# Reading a nanobody interface with DNA polymerase III subunit delta

The target is DNA polymerase III subunit delta from Rhodobacterales, possibly a single domain of it: MHDLLGLIATINRPRLLVSAARFGAESYDRALHLCRLIGGERPPRFGEAILRLIELESAIEQARVNGAGDYSPARHVAVLSALLGEARLLRAASRLQAVRG

The starting nanobody, numbered sequentially along its chain: DVQLVESGGGLVQPGGSLRLSCAASGFTFSDYLMGWFRQAPGKEREFIGAILVSLGRPFYAVSEWGRFTISRDNSKNTLYLQMNSLRPEDTAVYYCAAIRLHDVGNFVDFKYWGQGTLVTVSS

A model of the two together, with the target as the first chain:
Amino acid sequence: MHDLLGLIATINRPRLLVSAARFGAESYDRALHLCRLIGGERPPRFGEAILRLIELESAIEQARVNGAGDYSPARHVAVLSALLGEARLLRAASRLQAVRG
Amino acid sequence: DVQLVESGGGLVQPGGSLRLSCAASGFTFSDYLMGWFRQAPGKEREFIGAILVSLGRPFYAVSEWGRFTISRDNSKNTLYLQMNSLRPEDTAVYYCAAIRLHDVGNFVDFKYWGQGTLVTVSS
């Protein structure tokens, strides 16, 4: 296992939620949004960011499935948008590594 | 100094169950991504699944099969692989692996590996 993009592809969520997240990902800016979601003073590298977002998204999804009263669709969309945004950045970075090697 | 030691392998009949353990030492367990791999004779190493130790929720390769469950016990610094309904094609050396989340870059390149434990499923 050496491709975080494959890990993200295993995430399966309702169509409406995914559509909202794709739209949100178009305006995602890691400098503005990421630390508010996962904490810290500065954004980590893409791999760590993706793993931290998966941790957070997994907890939010469990709350959705369980009908928890504190579930926020807006927060879930924000986290999924960041995850898609980080995946896009990772994909672009991987292409640059392939060109250089 | 990170060390990983697998145990629990052995000979089992088809349909049987085994639980593999991976004892971890030399690090703060909760800061790691840990995973299970296997390698059958003559085959490439195969990813089974991983767990974000802080969350305790595993995730599996897309070919995952419902027969295997990854869990951990933070008080014992131990990762587990529960294998049920074993088949002869599950015969392989099983490895645990670890990487600190801070060390994950553009892809997961697990830095620490155990020596492996052999599982043989006789048919």

Every structure and binding outcome here comes from computation rather than experiment.

## 1. H102G/V108G

What happens when the binder's CDR3 loop loses the side chains of His102 and Val108? The modelled interface deteriorates sharply. In the parent, His102 hydrogen-bonds to target Glu48 and, through its backbone, Arg45, while Val108 rests against target Met1 and Leu4. The mutant has no reliable placement, perhaps because glycines both remove contacts and loosen the loop.

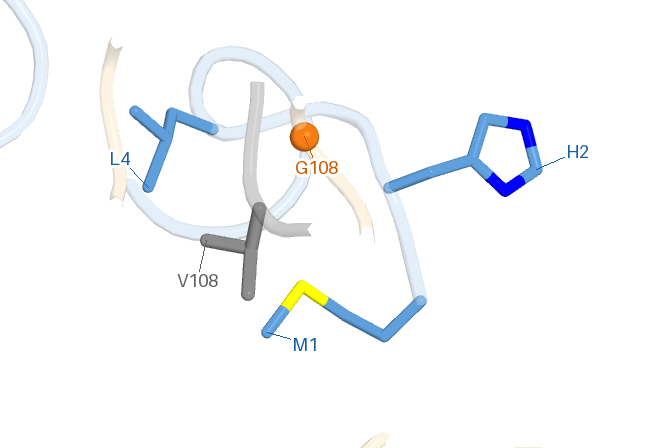
V108G laid onto the parent's pose, with the old side chain gray, the new residue orange, and target Met1, His2 and Leu4 blue. Only one of the repeated predictions is pictured each time, with dashes for its possible hydrogen bonds; the description keeps to bonds found in a majority of the models.

## 2. N106L

How does leucine fare in place of CDR3's polar Asn106? This mutant is more likely to bind, by the model, and becomes the parent. Asn106 touches target Leu90 and hydrogen-bonds to Gln97. Leucine gives up that bond, keeps target Leu90, and adds packing against Leu5 and a backbone hydrogen bond with Leu4. A nonpolar side chain plausibly suits these leucines, even though binder Gly105 loses its backbone bond to target Gly47.

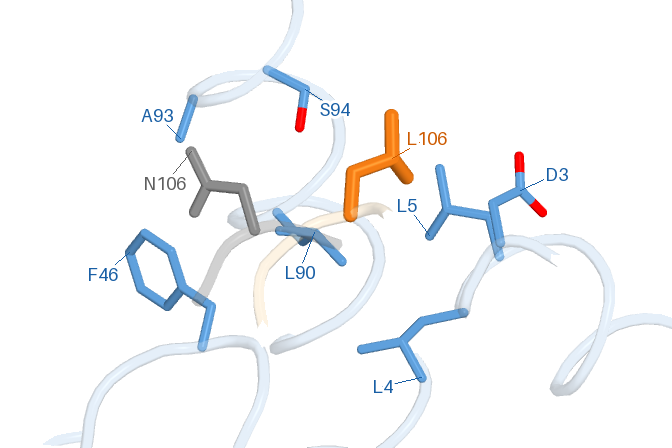
N106L among target Leu4, Leu5, Phe46 and Leu90.

## 3. V104E/L106N

What if Val104 becomes glutamate and position 106 returns to asparagine? Binding becomes much less likely, by the model, and no dependable pose emerges. The parent's Val104 nestles against target Leu4, Gly47 and Leu51. A carboxylate would probably be costly to bury there, and the second mutation undoes the previous gain.

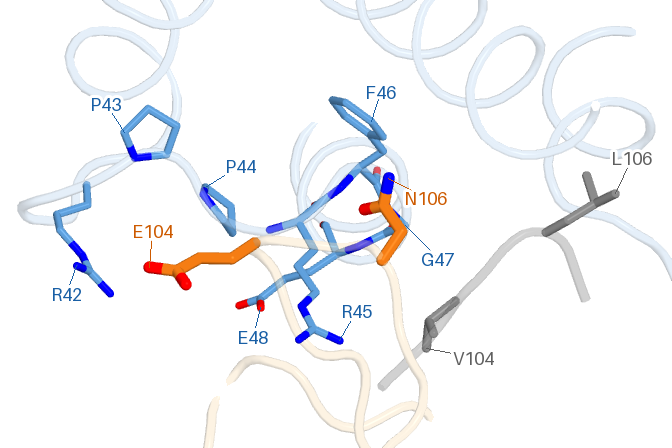
V104E/L106N laid onto the parent's pose, near target Arg45, Phe46, Gly47 and Glu48.

## 4. H102E/F110L

How does CDR3 respond to glutamate at 102 and leucine at 110? The modelled interface deteriorates greatly, leaving the pose uncertain. In the parent, His102 lies against target Arg45, and Phe110 makes no consistent contact. Glutamate might seem a partner for that arginine, but nearby target Glu48 could repel it. Phe110 may also support the loop itself.

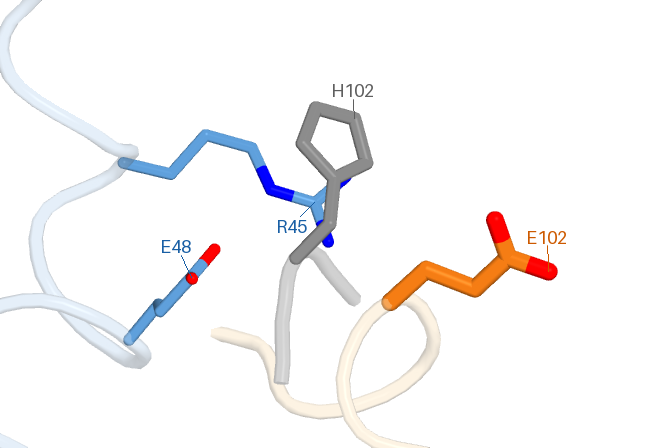
H102E beside target Arg45 and Glu48.

## 5. H102S/L106N

What about a small, neutral serine at binder position 102, with asparagine at 106? By the model, this mutant is far less likely to bind, and it cannot be placed with confidence. It gives up both the ring that meets target Arg45 and the leucine that meets target Leu5 and Leu90. Since asparagine already ranks below leucine at 106, serine's share of the loss is unclear.

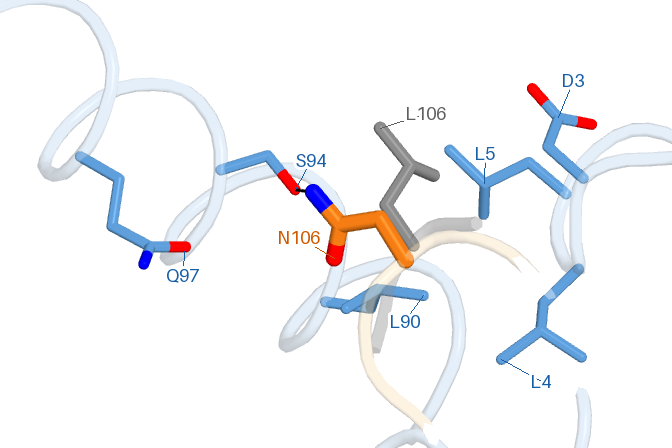
L106N near target Leu4, Leu5, Leu90 and Gln97.

## 6. S54G/R57K

In CDR2, what follows from trimming Ser54 to glycine and exchanging Arg57 for lysine? The modelled interface is about as good as before, and the parent stays. Ser54's hydrogen bond to target Glu55 and Arg57's to target Gln62 both give way to glancing contacts. These bonds seem to contribute little in this pose, possibly because water can replace them.

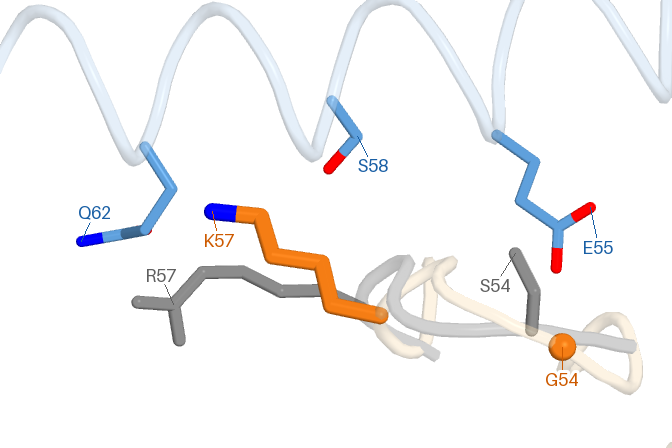
S54G/R57K with target Glu55, Ser58 and Gln62.

## 7. S54R/F59M

Suppose the binder's Ser54 instead becomes arginine, and Phe59 methionine: what then? The mutant is less likely to bind, by the model. In the parent, Ser54 bonds to target Glu55, while Phe59 has no stable partner. Arginine could in principle pair with the glutamate, but may be too long for the space. Without a trustworthy pose, the cause remains open.

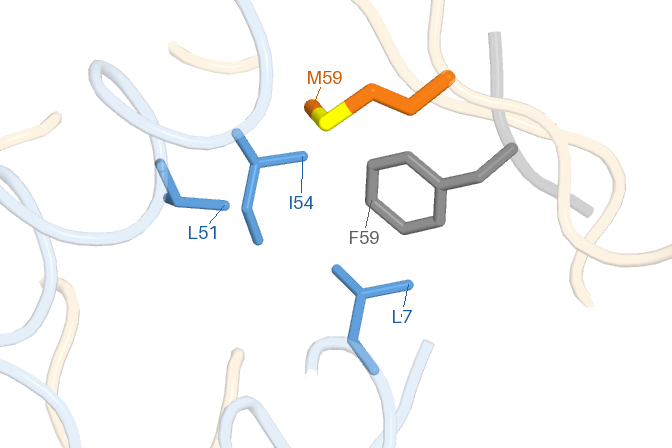
F59M near target Leu7, Leu51 and Ile54.

## 8. V104N/L106R

What do asparagine at 104 and arginine at 106 do to CDR3? The modelled interface deteriorates severely, with no convincing pose. The parent's valine and leucine together cover target Leu4, Leu5, Leu51 and Leu90. As in mutant 3, polar replacements probably pay to shed water against a surface that offers few hydrogen bonds in return.

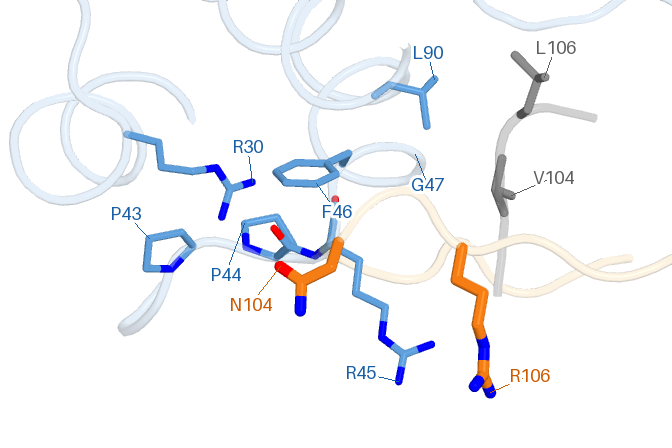
V104N/L106R laid onto the parent's pose, near target Arg45, Phe46, Gly47 and Leu90.

## 9. G56L/H102D

How does the binder do with leucine for Gly56 and aspartate for His102? It is less likely to bind, by the model, and its position is unresolved. Gly56 only grazes target Glu55, but may allow a CDR2 turn that leucine strains. Aspartate replaces the ring lying against target Arg45 and could, like glutamate, be repelled by target Glu48.

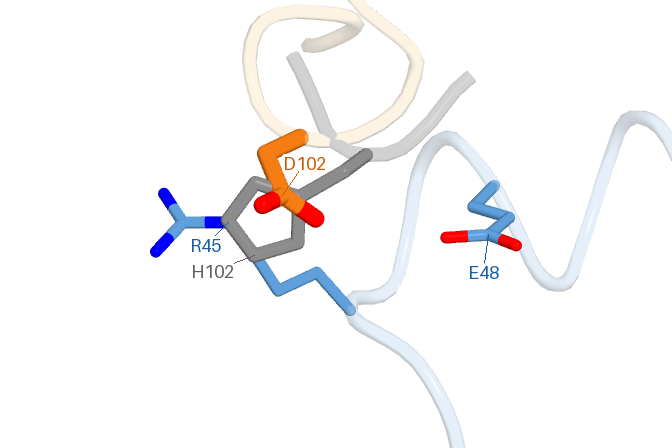
H102D beside target Arg45 and Glu48.

## 10. L101H/F107H

What if histidines replace both Leu101 and Phe107 in CDR3? A large deterioration of the modelled interface follows. In the parent, Leu101 lies against target Glu48 and Leu51, and Phe107 against target Asp3. Polar rings may fit these places poorly, but the mutant gives no reliable contacts to explain the loss.

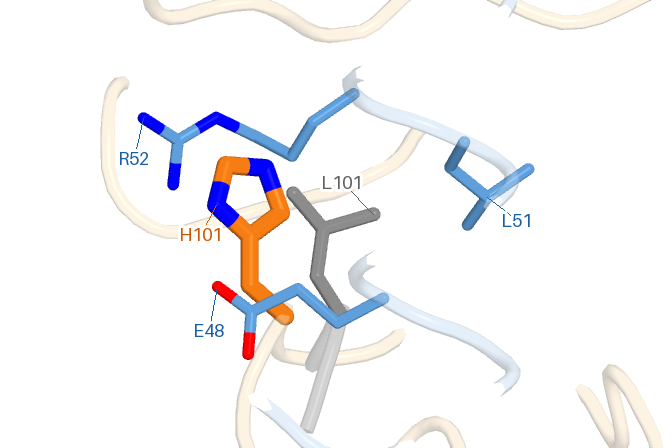
L101H with target Glu48, Leu51 and Arg52.

## 11. L55I/L101K

What comes of lysine at CDR3 position 101, together with isoleucine for CDR2's Leu55? The modelled interface improves greatly, and this mutant becomes the parent. Lys101 keeps the leucine's contact with target Leu51 and forms a salt bridge with target Glu55. Its hydrocarbon stem and charged tip appear well matched to this mixed surface. Where Leu55 only brushes target Glu55, Ile55 sits against both Glu55 and Ser58.

The pose also shifts: binder Leu52 reaches target Ile54, while binder Leu106 loses its contacts with target Leu4 and Leu5. Neither mutation can be credited alone.

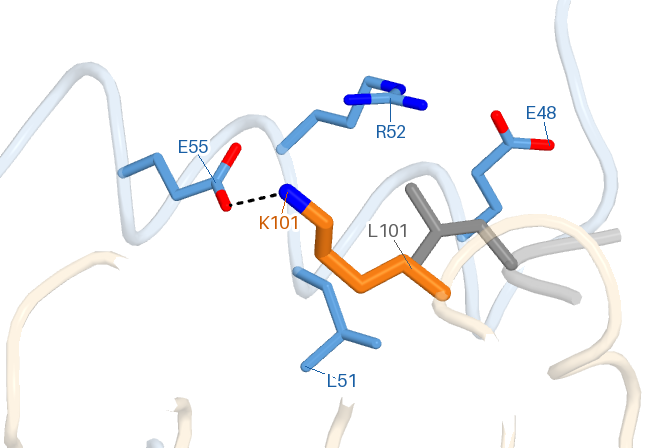
L101K with target Glu48, Leu51, Arg52 and Glu55.

## 12. V104S/F107T

How do small hydroxyl-bearing side chains fare at binder positions 104 and 107? The model makes this mutant much less likely to bind. Ser104 retains valine's backbone bond with target Glu48 and contact with Gly47, but loses Leu51. Phe107 leans on target His2 and Gln97, whereas Thr107 merely skims target Met1. Lost packing probably outweighs the new contacts that framework Phe37 and Phe47 make with target His2.

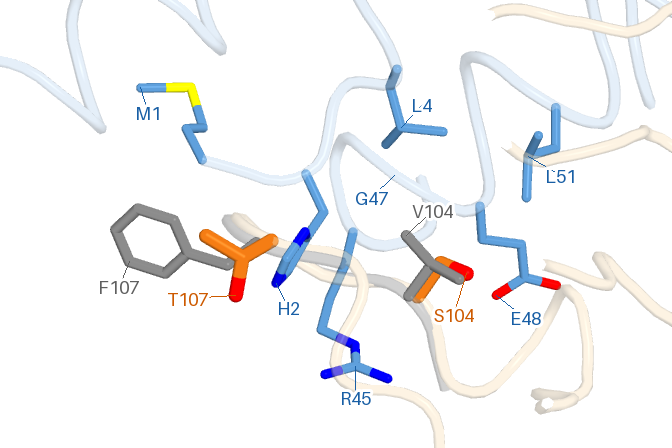
V104S/F107T with target Met1, His2, Gly47, Glu48 and Leu51.

## 13. P58I/F59M

What happens when CDR2's Pro58 becomes isoleucine and Phe59 methionine? The modelled interface improves, and both mutations are carried forward. Position 58 still only brushes the target, and Met59 keeps phenylalanine's contacts with target Gly6 and Leu7 while losing Asp3. The benefit may be indirect, through an adjusted loop: binder Ile55 now meets target Ile54, and binder Phe37 and the Val108 backbone engage target His2 as Phe107 releases it.

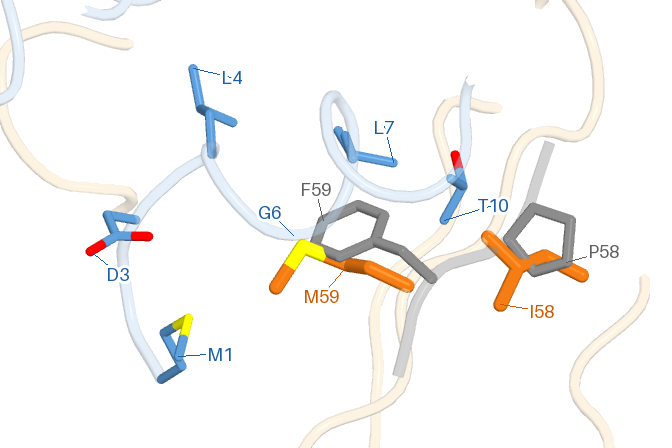
P58I/F59M near target Asp3, Gly6, Leu7 and Thr10.

## 14. H102K/G105W

What do lysine at 102 and tryptophan at 105 bring to CDR3? Binding becomes less likely, by the model. The parent's His102 hydrogen-bonds to target Glu48, and Gly105 bonds backbone to backbone with target Gly47. The mutant docks differently, with Lys102 lacking a steady partner and Trp105 against another target patch that includes Tyr28, His33 and Ala78. Tryptophan may be too bulky for the original site, and its new contacts do not make a better interface.

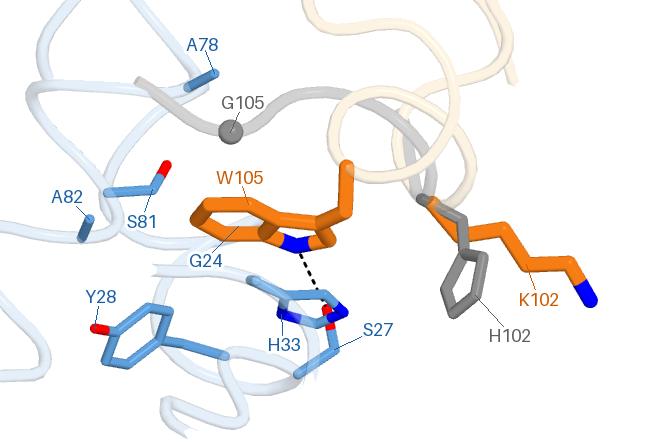
H102K/G105W with the parent laid onto the new pose, near target Ser27, Tyr28, His33 and Ala78.

## 15. H102G/V104I

What if the binder's His102 becomes glycine while Val104 grows to isoleucine? The mutant is about as likely to bind, by the model, and the parent is kept. Gly102 trades histidine's bond to target Glu48 for a backbone bond to Arg45. Ile104 holds on to target Gly47 and Glu48, though not Leu4 or Leu51. Histidine thus seems dispensable here, and losing the Leu51 contact is unlikely to explain mutant 12 by itself.

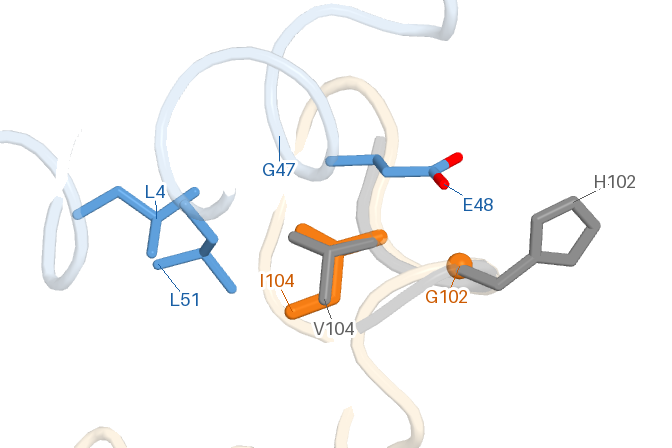
H102G/V104I with target Leu4, Gly47, Glu48 and Leu51.

## 16. L52K/L106I

How does lysine for CDR2's Leu52 combine with isoleucine for CDR3's Leu106? The modelled interface deteriorates steeply, and no credible pose remains. Leu52 covers target Leu51 and Ile54, while Leu106 fits among target Phe46, Leu90, Ala93 and Gln97. Burying a charge at 52 is a likely cost, although isoleucine's different branching may also matter.

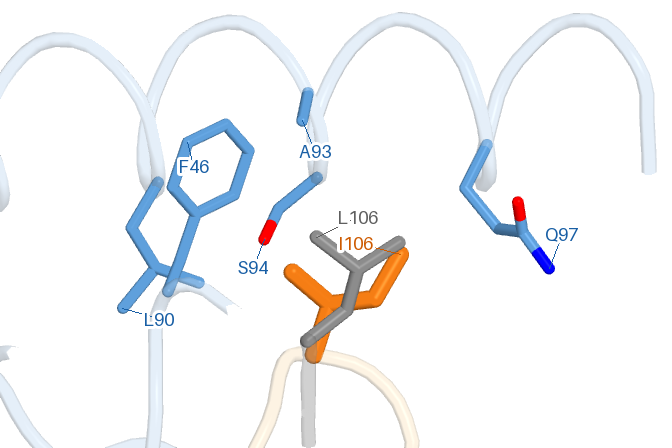
L106I laid onto the parent's pose, among target Phe46, Leu90, Ala93 and Gln97.

## What this target wants from a binder

Mutant 13 ranks best, carrying L55I/P58I/F59M/L101K/N106L. Its interface is confidently predicted, and by the model it is far more likely to bind than the starting nanobody.

Its sequence is: DVQLVESGGGLVQPGGSLRLSCAASGFTFSDYLMGWFRQAPGKEREFIGAILVSIGRIMYAVSEWGRFTISRDNSKNTLYLQMNSLRPEDTAVYYCAAIRKHDVGLFVDFKYWGQGTLVTVSS

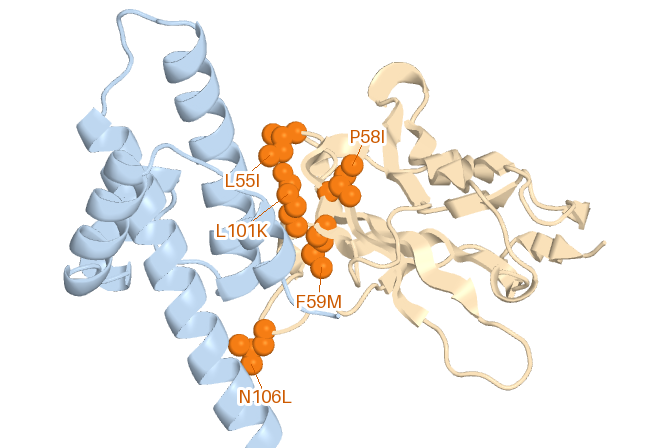
The final complex, with the target pale blue, the binder pale orange, and side chains that differ from the start as orange spheres.

The predictions favor nonpolar side chains against the target's leucine-rich helices. Binder Leu52 and Val104 cover target Leu51 and its surroundings, Met59 meets target Leu7, and Leu106 sits by target Phe46 and Leu90. Only the preference for leucine over asparagine at 106 is tested in isolation.

Around that core, they favor Lys101 paired with target Glu55, with binder Ile55 alongside. CDR3 lies close enough for the backbones of Val104, Gly105 and Val108 to bond with target Glu48, Gly47 and His2, respectively, which argues for keeping position 105 small. The side-chain hydrogen bonds of binder Ser54, Arg57 and His102 appear replaceable in some settings.

As far as paired mutations can show, the predictions disfavor polar or charged residues at binder positions 52, 104 and 106, acids at 102, bulk at 105, and smaller polar replacements for Phe107.